The target is an SCP2 domain-containing protein from Chloroflexota, and the sequence used here may represent one domain of it. The site addressed by the binder, a nanobody (VHH), is largely helical, with contributions from loops and strands, and mixes hydrophobic side chains with several polar ones.

Target sequence: MADIVPYLERIRAHFELPETREAFRGFARTIQFIITDLRRNFVLSIAQDGSATLTEETLPQPDITFTTSSDTLAGILDGTVNPQLALITRKLKVSGKMEDLAKLQKLF

Starting nanobody: QLQLVESGGGLVQAGGSMRLSCAASGSISNYVMGWHRQAPGKQRELVAAILGGETYYDDSVKGRFTISRDNTKNTVYLQMNSLKVEDTAVYYCARLEDPLLQLFYWGQGTQVTVSS

Here is the predicted structure of the unmutated complex.
Amino acid sequence: MADIVPYLERIRAHFELPETREAFRGFARTIQFIITDLRRNFVLSIAQDGSATLTEETLPQPDITFTTSSDTLAGILDGTVNPQLALITRKLKVSGKMEDLAKLQKLF
Amino acid sequence: QLQLVESGGGLVQAGGSMRLSCAASGSISNYVMGWHRQAPGKQRELVAAILGGETYYDDSVKGRFTISRDNTKNTVYLQMNSLKVEDTAVYYCARLEDPLLQLFYWGQGTQVTVSS
Repeated sequence: MADIVPYLERIRAHFELPETREAFRGFARTIQFIITDLRRNFVLSIAQDGSATLTEETLPQPDITFTTSSDTLAGILDGTVNPQLALITRKLKVSGKMEDLAKLQKLF
Repeated sequence: QLQLVESGGGLVQAGGSMRLSCAASGSISNYVMGWHRQAPGKQRELVAAILGGETYYDDSVKGRFTISRDNTKNTVYLQMNSLKVEDTAVYYCARLEDPLLQLFYWGQGTQVTVSS
């Protein structure tokens, strides 16, 4: 099992980049990460100004939900697991409104 | 507009082998390519996928099917060995375009029929 907090913090810290903040300006949304093997949930909260905060909590109605194992998420961020293969095989699951998911795709 | 054209399907006896090909009109080099199948009355299901040197197989075909690609010919293959009647389906080639939205380009499909 991977220690997932440093990996999720790397995601949050990406929102300190000026280009990321500008891309997400006006996109005030919550992204929940359900880490199945650890039974821990985290929320990345993107503010109106494009900044982000990370909390360990469970929201009843997040805007976007990613569901995955700690090893899969760590592997994606370390580059040892391809995120496209994880998605097509359902090792990484995503849900949310189409318009919100399309915005996230623009980052990649 | 990308086009994917499957070929190589047909009738084969159980225990036999068959090779499917998928010719793409554009590059496949940096994309997830996959084979899906849809049996009568069933939903389309992922059978195999390939990205670079990485492969994935559904448990029902592992050890019997092999996905491969030739990037210089923009072609993906599915080698199917030890075929079972349960493998009867229309087989579709796919290129993953948007992983978050699960958008694919699909081929027209090729029928594989395994007789006992």

All structures here are computed, and each mutation's effect on binding is likewise calculated rather than measured. Residues are numbered sequentially along each chain, not by an antibody scheme.

In the starting model, the binder's CDR3 (P99, L100, L101 and F104) lies against target F66, Q84, L87, I88, M98, L101, L104 and Q105. Binder V32 in CDR1, L46 in the framework, and L51, E54 and Y56 in CDR2 meet the target stretch from N82 to T89. Each variant is made from, and compared with, the working design, meaning the best so far. All mutations are in the binder.

## Variant 1: L100→S

L100→S in CDR3 reduces predicted binding. The leucine rests against target F66, L104 and Q105, whereas the serine variant cannot be placed reliably on the target. A small polar side chain is probably unable to cover this mostly nonpolar patch, and L100 stays.

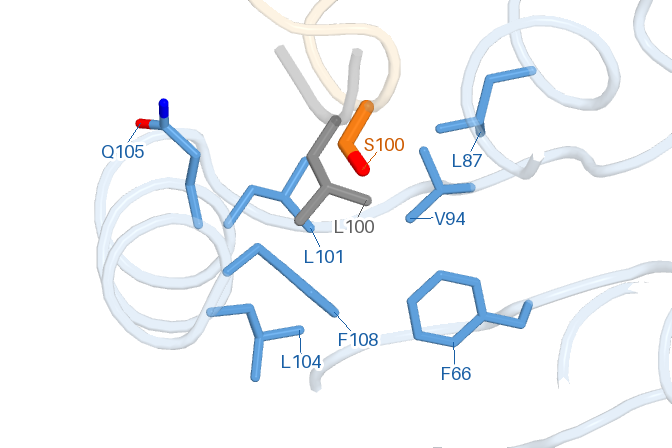
L100→S is laid onto the earlier pose near target F66, L104 and Q105, with the old side chain gray, the new one orange and target residues blue. The close-ups each come from a single predicted structure, whose polar contacts are dashed; the discussion ignores those that don't recur across predictions.

## Variant 2: L51→I

L51→I in CDR2 gives a far better predicted binder, which becomes the working design. Leucine touches target N82 and L85, while isoleucine keeps only N82. Nearby, binder E54 gains contact with target V81 and N82 and a hydrogen bond to the N82 backbone. Binder V32 draws away from target L85 and I88, and binder L46 from target T89. Branching closer to the backbone may let CDR2 settle more favorably.

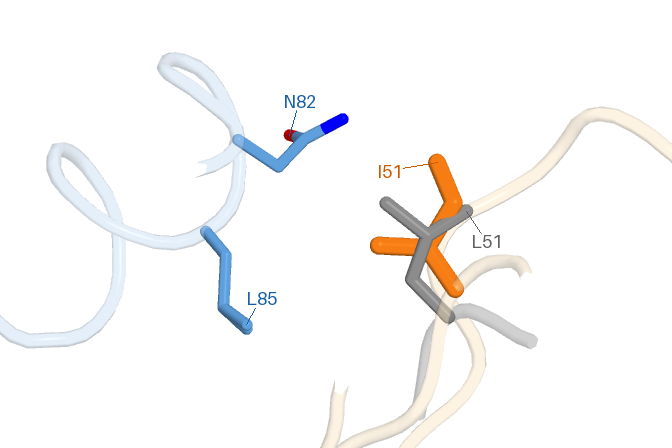
L51→I is shown with target N82 and L85.

## Variant 3: L100→I

With L100→I, predicted binding is essentially unchanged, and the mutation is not kept. In the working design, the leucine now meets target M98, L101 and Q105. Isoleucine keeps the last two and trades M98 for V94, suggesting that this patch accepts another aliphatic side chain of the same size.

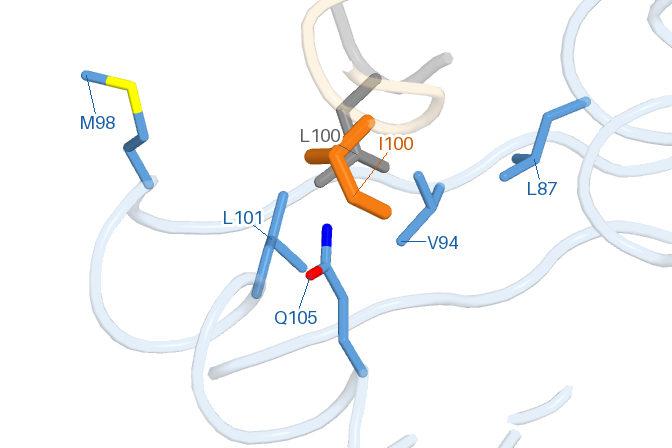
L100→I is shown among target V94, M98, L101 and Q105.

## Variant 4: E54→R

E54→R in CDR2 yields a poorer predicted binder and is discarded. Glutamate contacts target V81, N82 and L85 and hydrogen-bonds to the N82 backbone. The longer, positively charged arginine instead lies against target T80 and bonds to the backbone of G79 and T80, while binder I51 picks up target L85. The new interactions apparently do not compensate for the change in reach and charge.

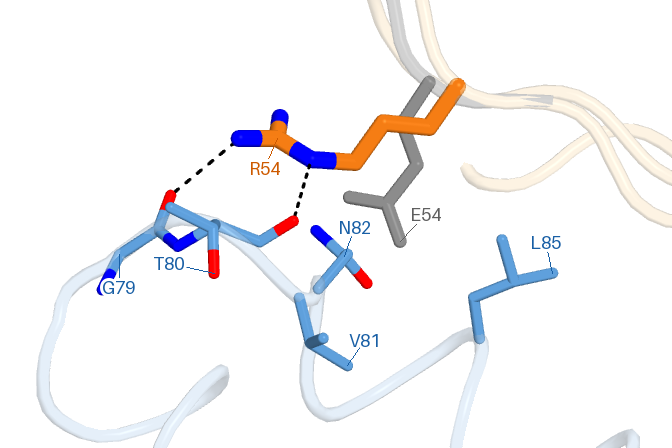
E54→R appears beside target G79, T80, V81, N82 and L85.

## Variant 5: V32→I

V32→I in CDR1 sharply reduces predicted binding, so valine stays. Valine only grazes target N82, Q84, L85 and I88, yet one extra carbon leaves the model without a dependable binding arrangement. Light contact need not mean that there is room to fill.

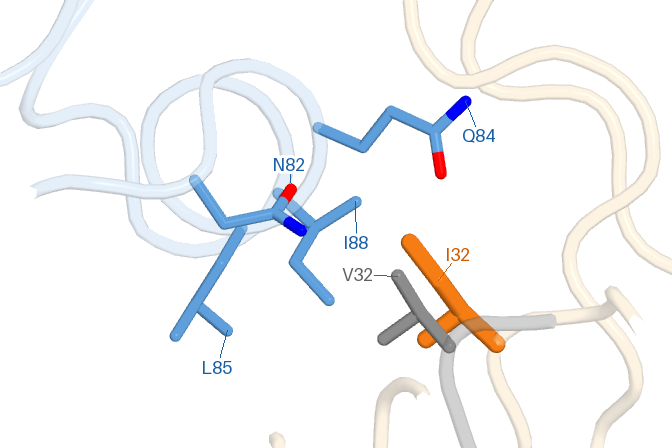
V32→I is shown with target N82, Q84, L85 and I88.

## Variant 6: A49→M

The CDR2 variant A49→M is a much poorer predicted binder and is dropped. Alanine sits just within reach of target L85 and I88. Methionine would match their hydrophobic character, but no reliable complex emerges, perhaps because its long side chain does not fit between the proteins.

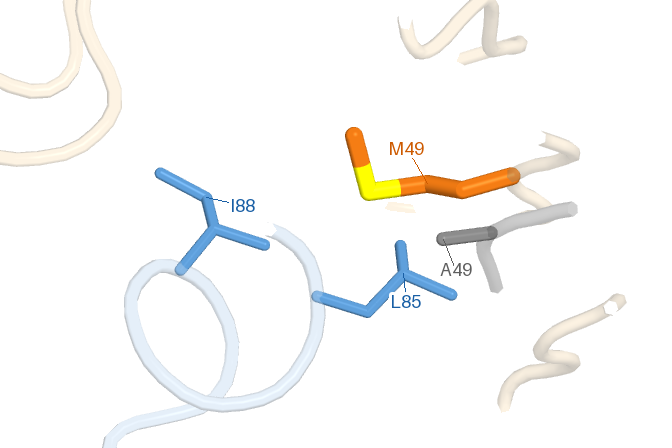
A49→M is shown near target L85 and I88.

## Variant 7: P99→K

After P99→K in CDR3, predicted binding is greatly reduced, and proline is retained. Proline lies against target Q84 and L87, whereas lysine keeps Q84 and exchanges L87 for Q105. CDR2 contacts also shift: binder I51 moves from target N82 to L85, and binder E54 loses target V81 and its bond to the N82 backbone, although it forms another hydrogen bond to that residue. Losing the rigid proline ring may alter how the loop seats the whole binder.

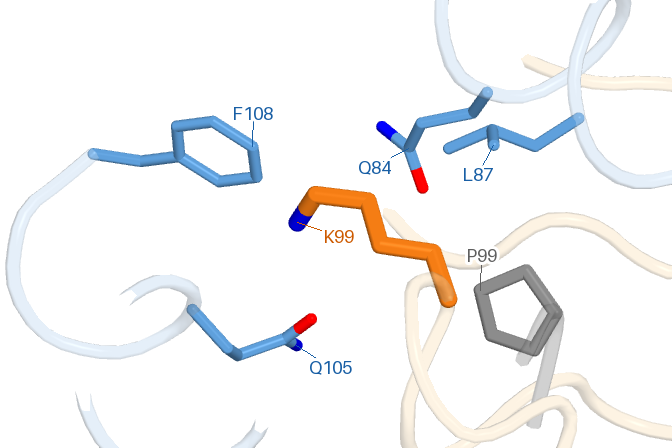
P99→K appears with target Q84, L87 and Q105.

## Variant 8: I51→Q

I51→Q reduces predicted binding and is not adopted. Glutamine replaces isoleucine's packing against target N82 with a hydrogen bond. Among other rearrangements, binder E54 loses target V81 and binder Y56 loses target L85. Since isoleucine outperforms both leucine and glutamine, its shape probably matters more here than a polar match to the asparagine.

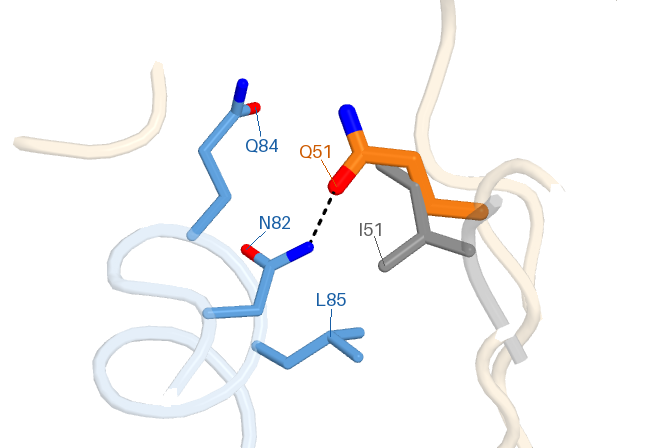
I51→Q is shown beside target N82, Q84 and L85.

## Variant 9: L100→N

L100→N produces a far poorer predicted binder, leaving the working design as it is. Leucine's contacts with target M98, L101 and Q105 give way to marginal ones with L87 and M98. Asparagine is close to leucine in size, so this result, alongside serine and isoleucine, points to a need for hydrophobic character.

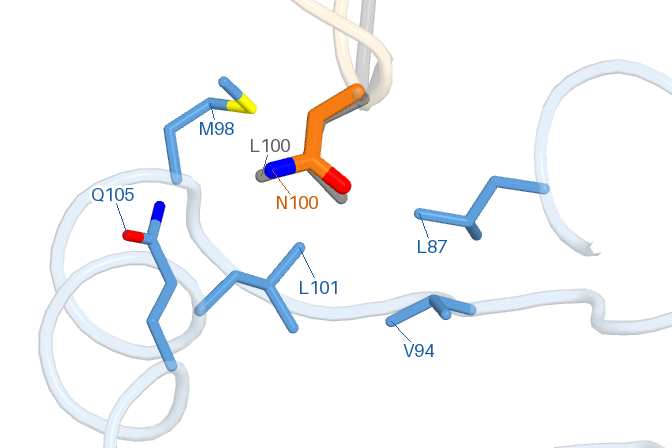
L100→N is shown among target L87, M98, L101 and Q105.

## Variant 10: Q102→L

With Q102→L in CDR3, predicted binding is reduced, and the variant is set aside. Glutamine hydrogen-bonds to the backbone of target L87. Leucine cannot, and instead leans on target L87 and I88. Despite gains elsewhere, binder E54, Y56 and P99 lose target V81, L85 and L87, respectively. The added nonpolar contact seems not to repay these losses.

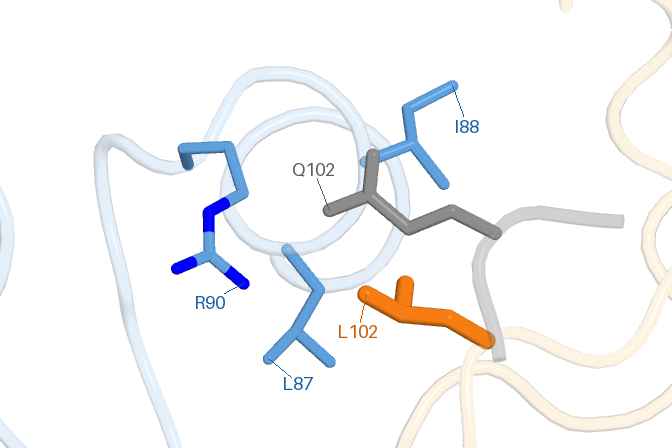
Q102→L appears next to target L87, I88 and R90.

## Variant 11: P99→N

P99→N strongly reduces predicted binding and is rejected. Asparagine reaches the same target residues as proline, Q84 and L87, so the local contacts do not explain the drop. Farther away, a few contacts form while binder E54 loses target V81, L85 and the N82 backbone bond, again consistent with proline setting the loop's geometry.

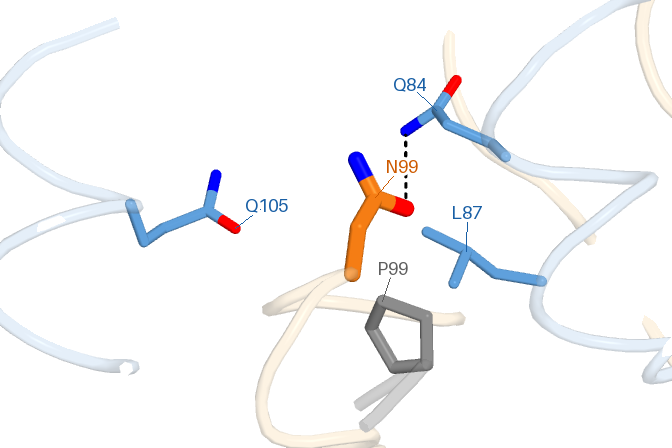
P99→N is shown with target Q84, L87 and Q105.

## Variant 12: V32→H

The V32→H variant is a much poorer predicted binder and is not kept. Where valine brushes target N82, Q84, L85 and I88, histidine leaves the complex without a trustworthy placement. An aliphatic and a polar aromatic replacement have now behaved alike, which suggests that space is limiting.

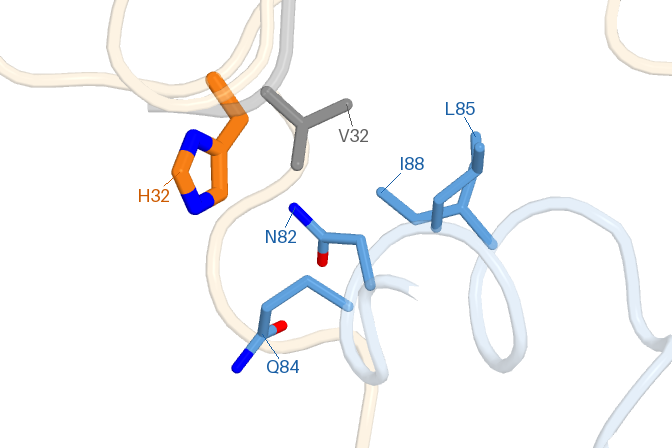
V32→H appears near target N82, Q84, L85 and I88.

## Variant 13: D98→R

D98→R in CDR3 improves predicted binding and joins L51→I in the working design. Aspartate has no consistent contact with the target, whereas the longer arginine reaches target Q105. Binder V32, L46 and I51 gain target I88, T89 and L85, respectively. The benefit may come from arginine's reach, its charge or this wider repacking. Binder E54 gives up target V81 and N82, including the backbone bond, so those interactions appear dispensable.

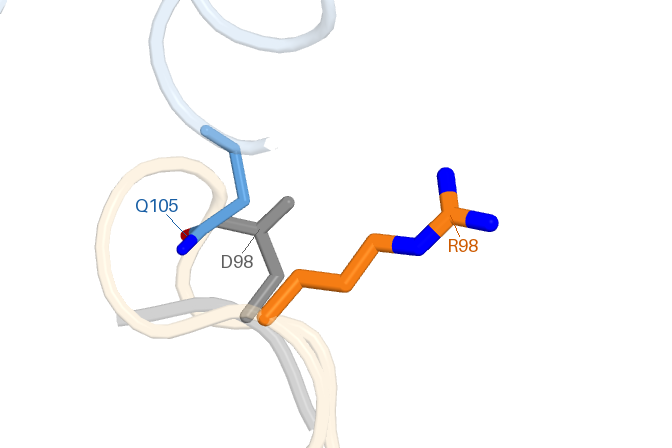
D98→R is shown near target Q105, with the old binder laid onto the new pose.

## Variant 14: F104→Y

F104→Y in CDR3 makes a poorer predicted binder, and phenylalanine remains. Both rings rest on target I88, so the contacts offer no explanation. The added hydroxyl may be costly to accommodate beside a nonpolar side chain.

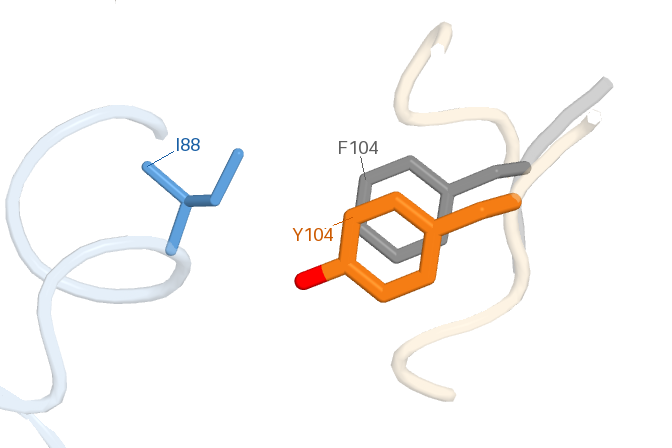
F104→Y is shown with target I88.

## Variant 15: Q102→L with R98 present

Q102→L, now made in the design carrying R98, improves predicted binding and is carried forward. Here glutamine only skims target L87 and I88 and lacks its earlier backbone hydrogen bond. Leucine packs against both, and binder L96 gains contact with target I88 as binder V32 loses it. The contrast with variant 10 plausibly arises because leucine now adds hydrophobic contact without sacrificing a hydrogen bond.

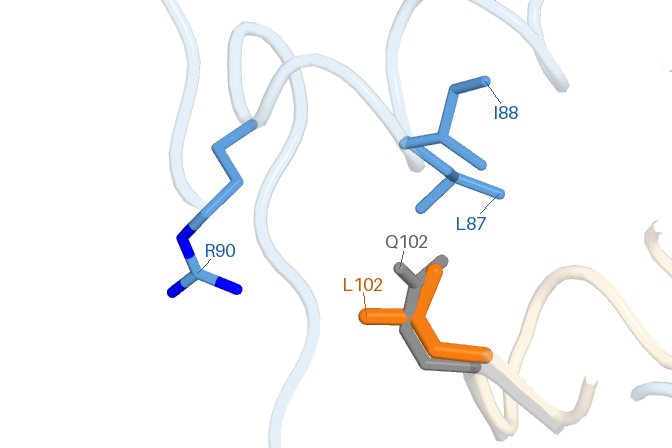
Q102→L is shown beside target L87, I88 and R90.

## Variant 16: P99→L

With P99→L, predicted binding is sharply reduced, so proline stays. Proline at this stage contacts only target Q84. Leucine adds target L87 and a backbone hydrogen bond to Q105, while binder E54 bonds to target N82 and binder L101 loses target A102. Charged, polar and hydrophobic replacements all fare badly, suggesting that proline's backbone constraint outweighs added contacts.

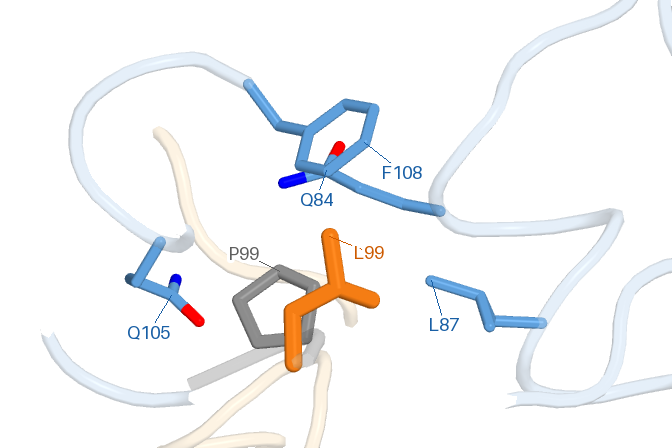
P99→L appears with target Q84, L87 and Q105.

## Variant 17: L101→W

L101→W in the binder's CDR3 gives a far poorer predicted binder and is discarded. Both side chains contact target M98, L101 and A102. However, neighboring binder L100 loses its backbone hydrogen bond to target Q105 while gaining contact with target L101. The bulky indole may push the loop out of position.

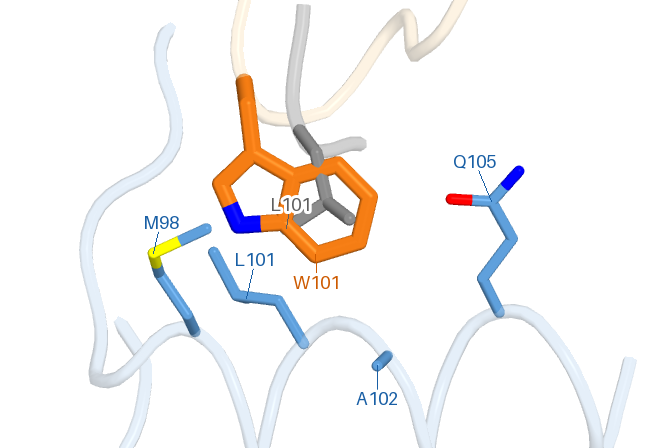
Binder L101→W is shown among target M98, L101, A102 and Q105.

## Variant 18: E54→D

E54→D leaves predicted binding about the same, and glutamate is kept. Glutamate lies against target L85, while the shorter aspartate scarcely reaches target N82 and L85. That packing therefore seems to contribute little. Together with the arginine result, this suggests a preference for an acidic or modestly sized residue.

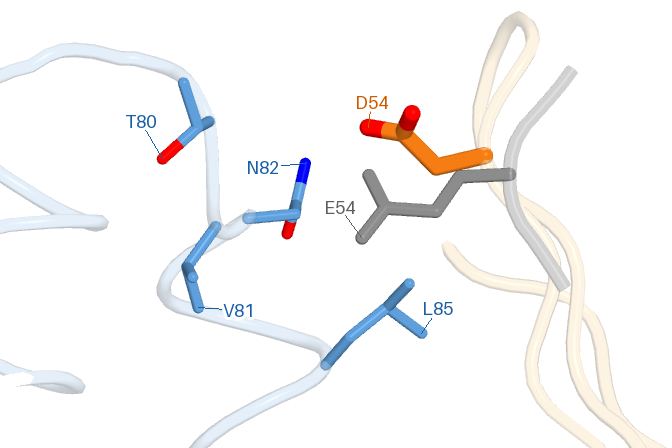
E54→D appears near target T80, V81, N82 and L85.

## The final design

The best design is variant 15, which carries L51→I, D98→R and Q102→L. It is a far better predicted binder than the starting nanobody, and its interface is modelled with confidence.

Final sequence: QLQLVESGGGLVQAGGSMRLSCAASGSISNYVMGWHRQAPGKQRELVAAIIGGETYYDDSVKGRFTISRDNTKNTVYLQMNSLKVEDTAVYYCARLERPLLLLFYWGQGTQVTVSS

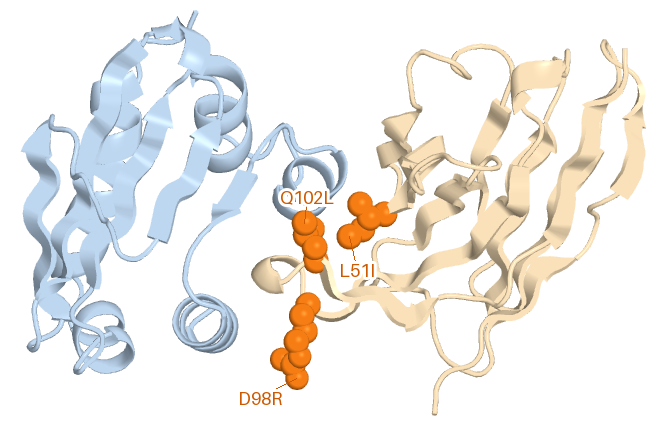
The final complex is shown with the target pale blue, the binder pale orange and the side chains that differ from the start as orange spheres.

## What the target wants from a binder

The predictions favor a largely hydrophobic CDR3 laid across the target's helices. In the final model, binder L100 covers target F66, L104, Q105 and F108 and forms a backbone hydrogen bond to Q105. Leucine or isoleucine suits this position, while serine and asparagine do not. Binder L101 meets target M98, L101 and A102 and is strongly preferred to tryptophan. Target I88 is a hub, contacted by binder L46, L96, L102 and F104. Phenylalanine is favored over tyrosine at binder position 104, and leucine helps at 102 only in the background carrying R98. Arginine is itself favored over aspartate at 98, although it is not among the final model's steady contacts.

Elsewhere in the binder, the predictions favor proline at 99, against target Q84, and isoleucine at 51, against target N82 and L85. Either acidic residue serves at 54. They argue against replacing P99, enlarging V32 or A49, and placing arginine at 54, and they show that a new contact or hydrogen bond does not by itself improve predicted binding.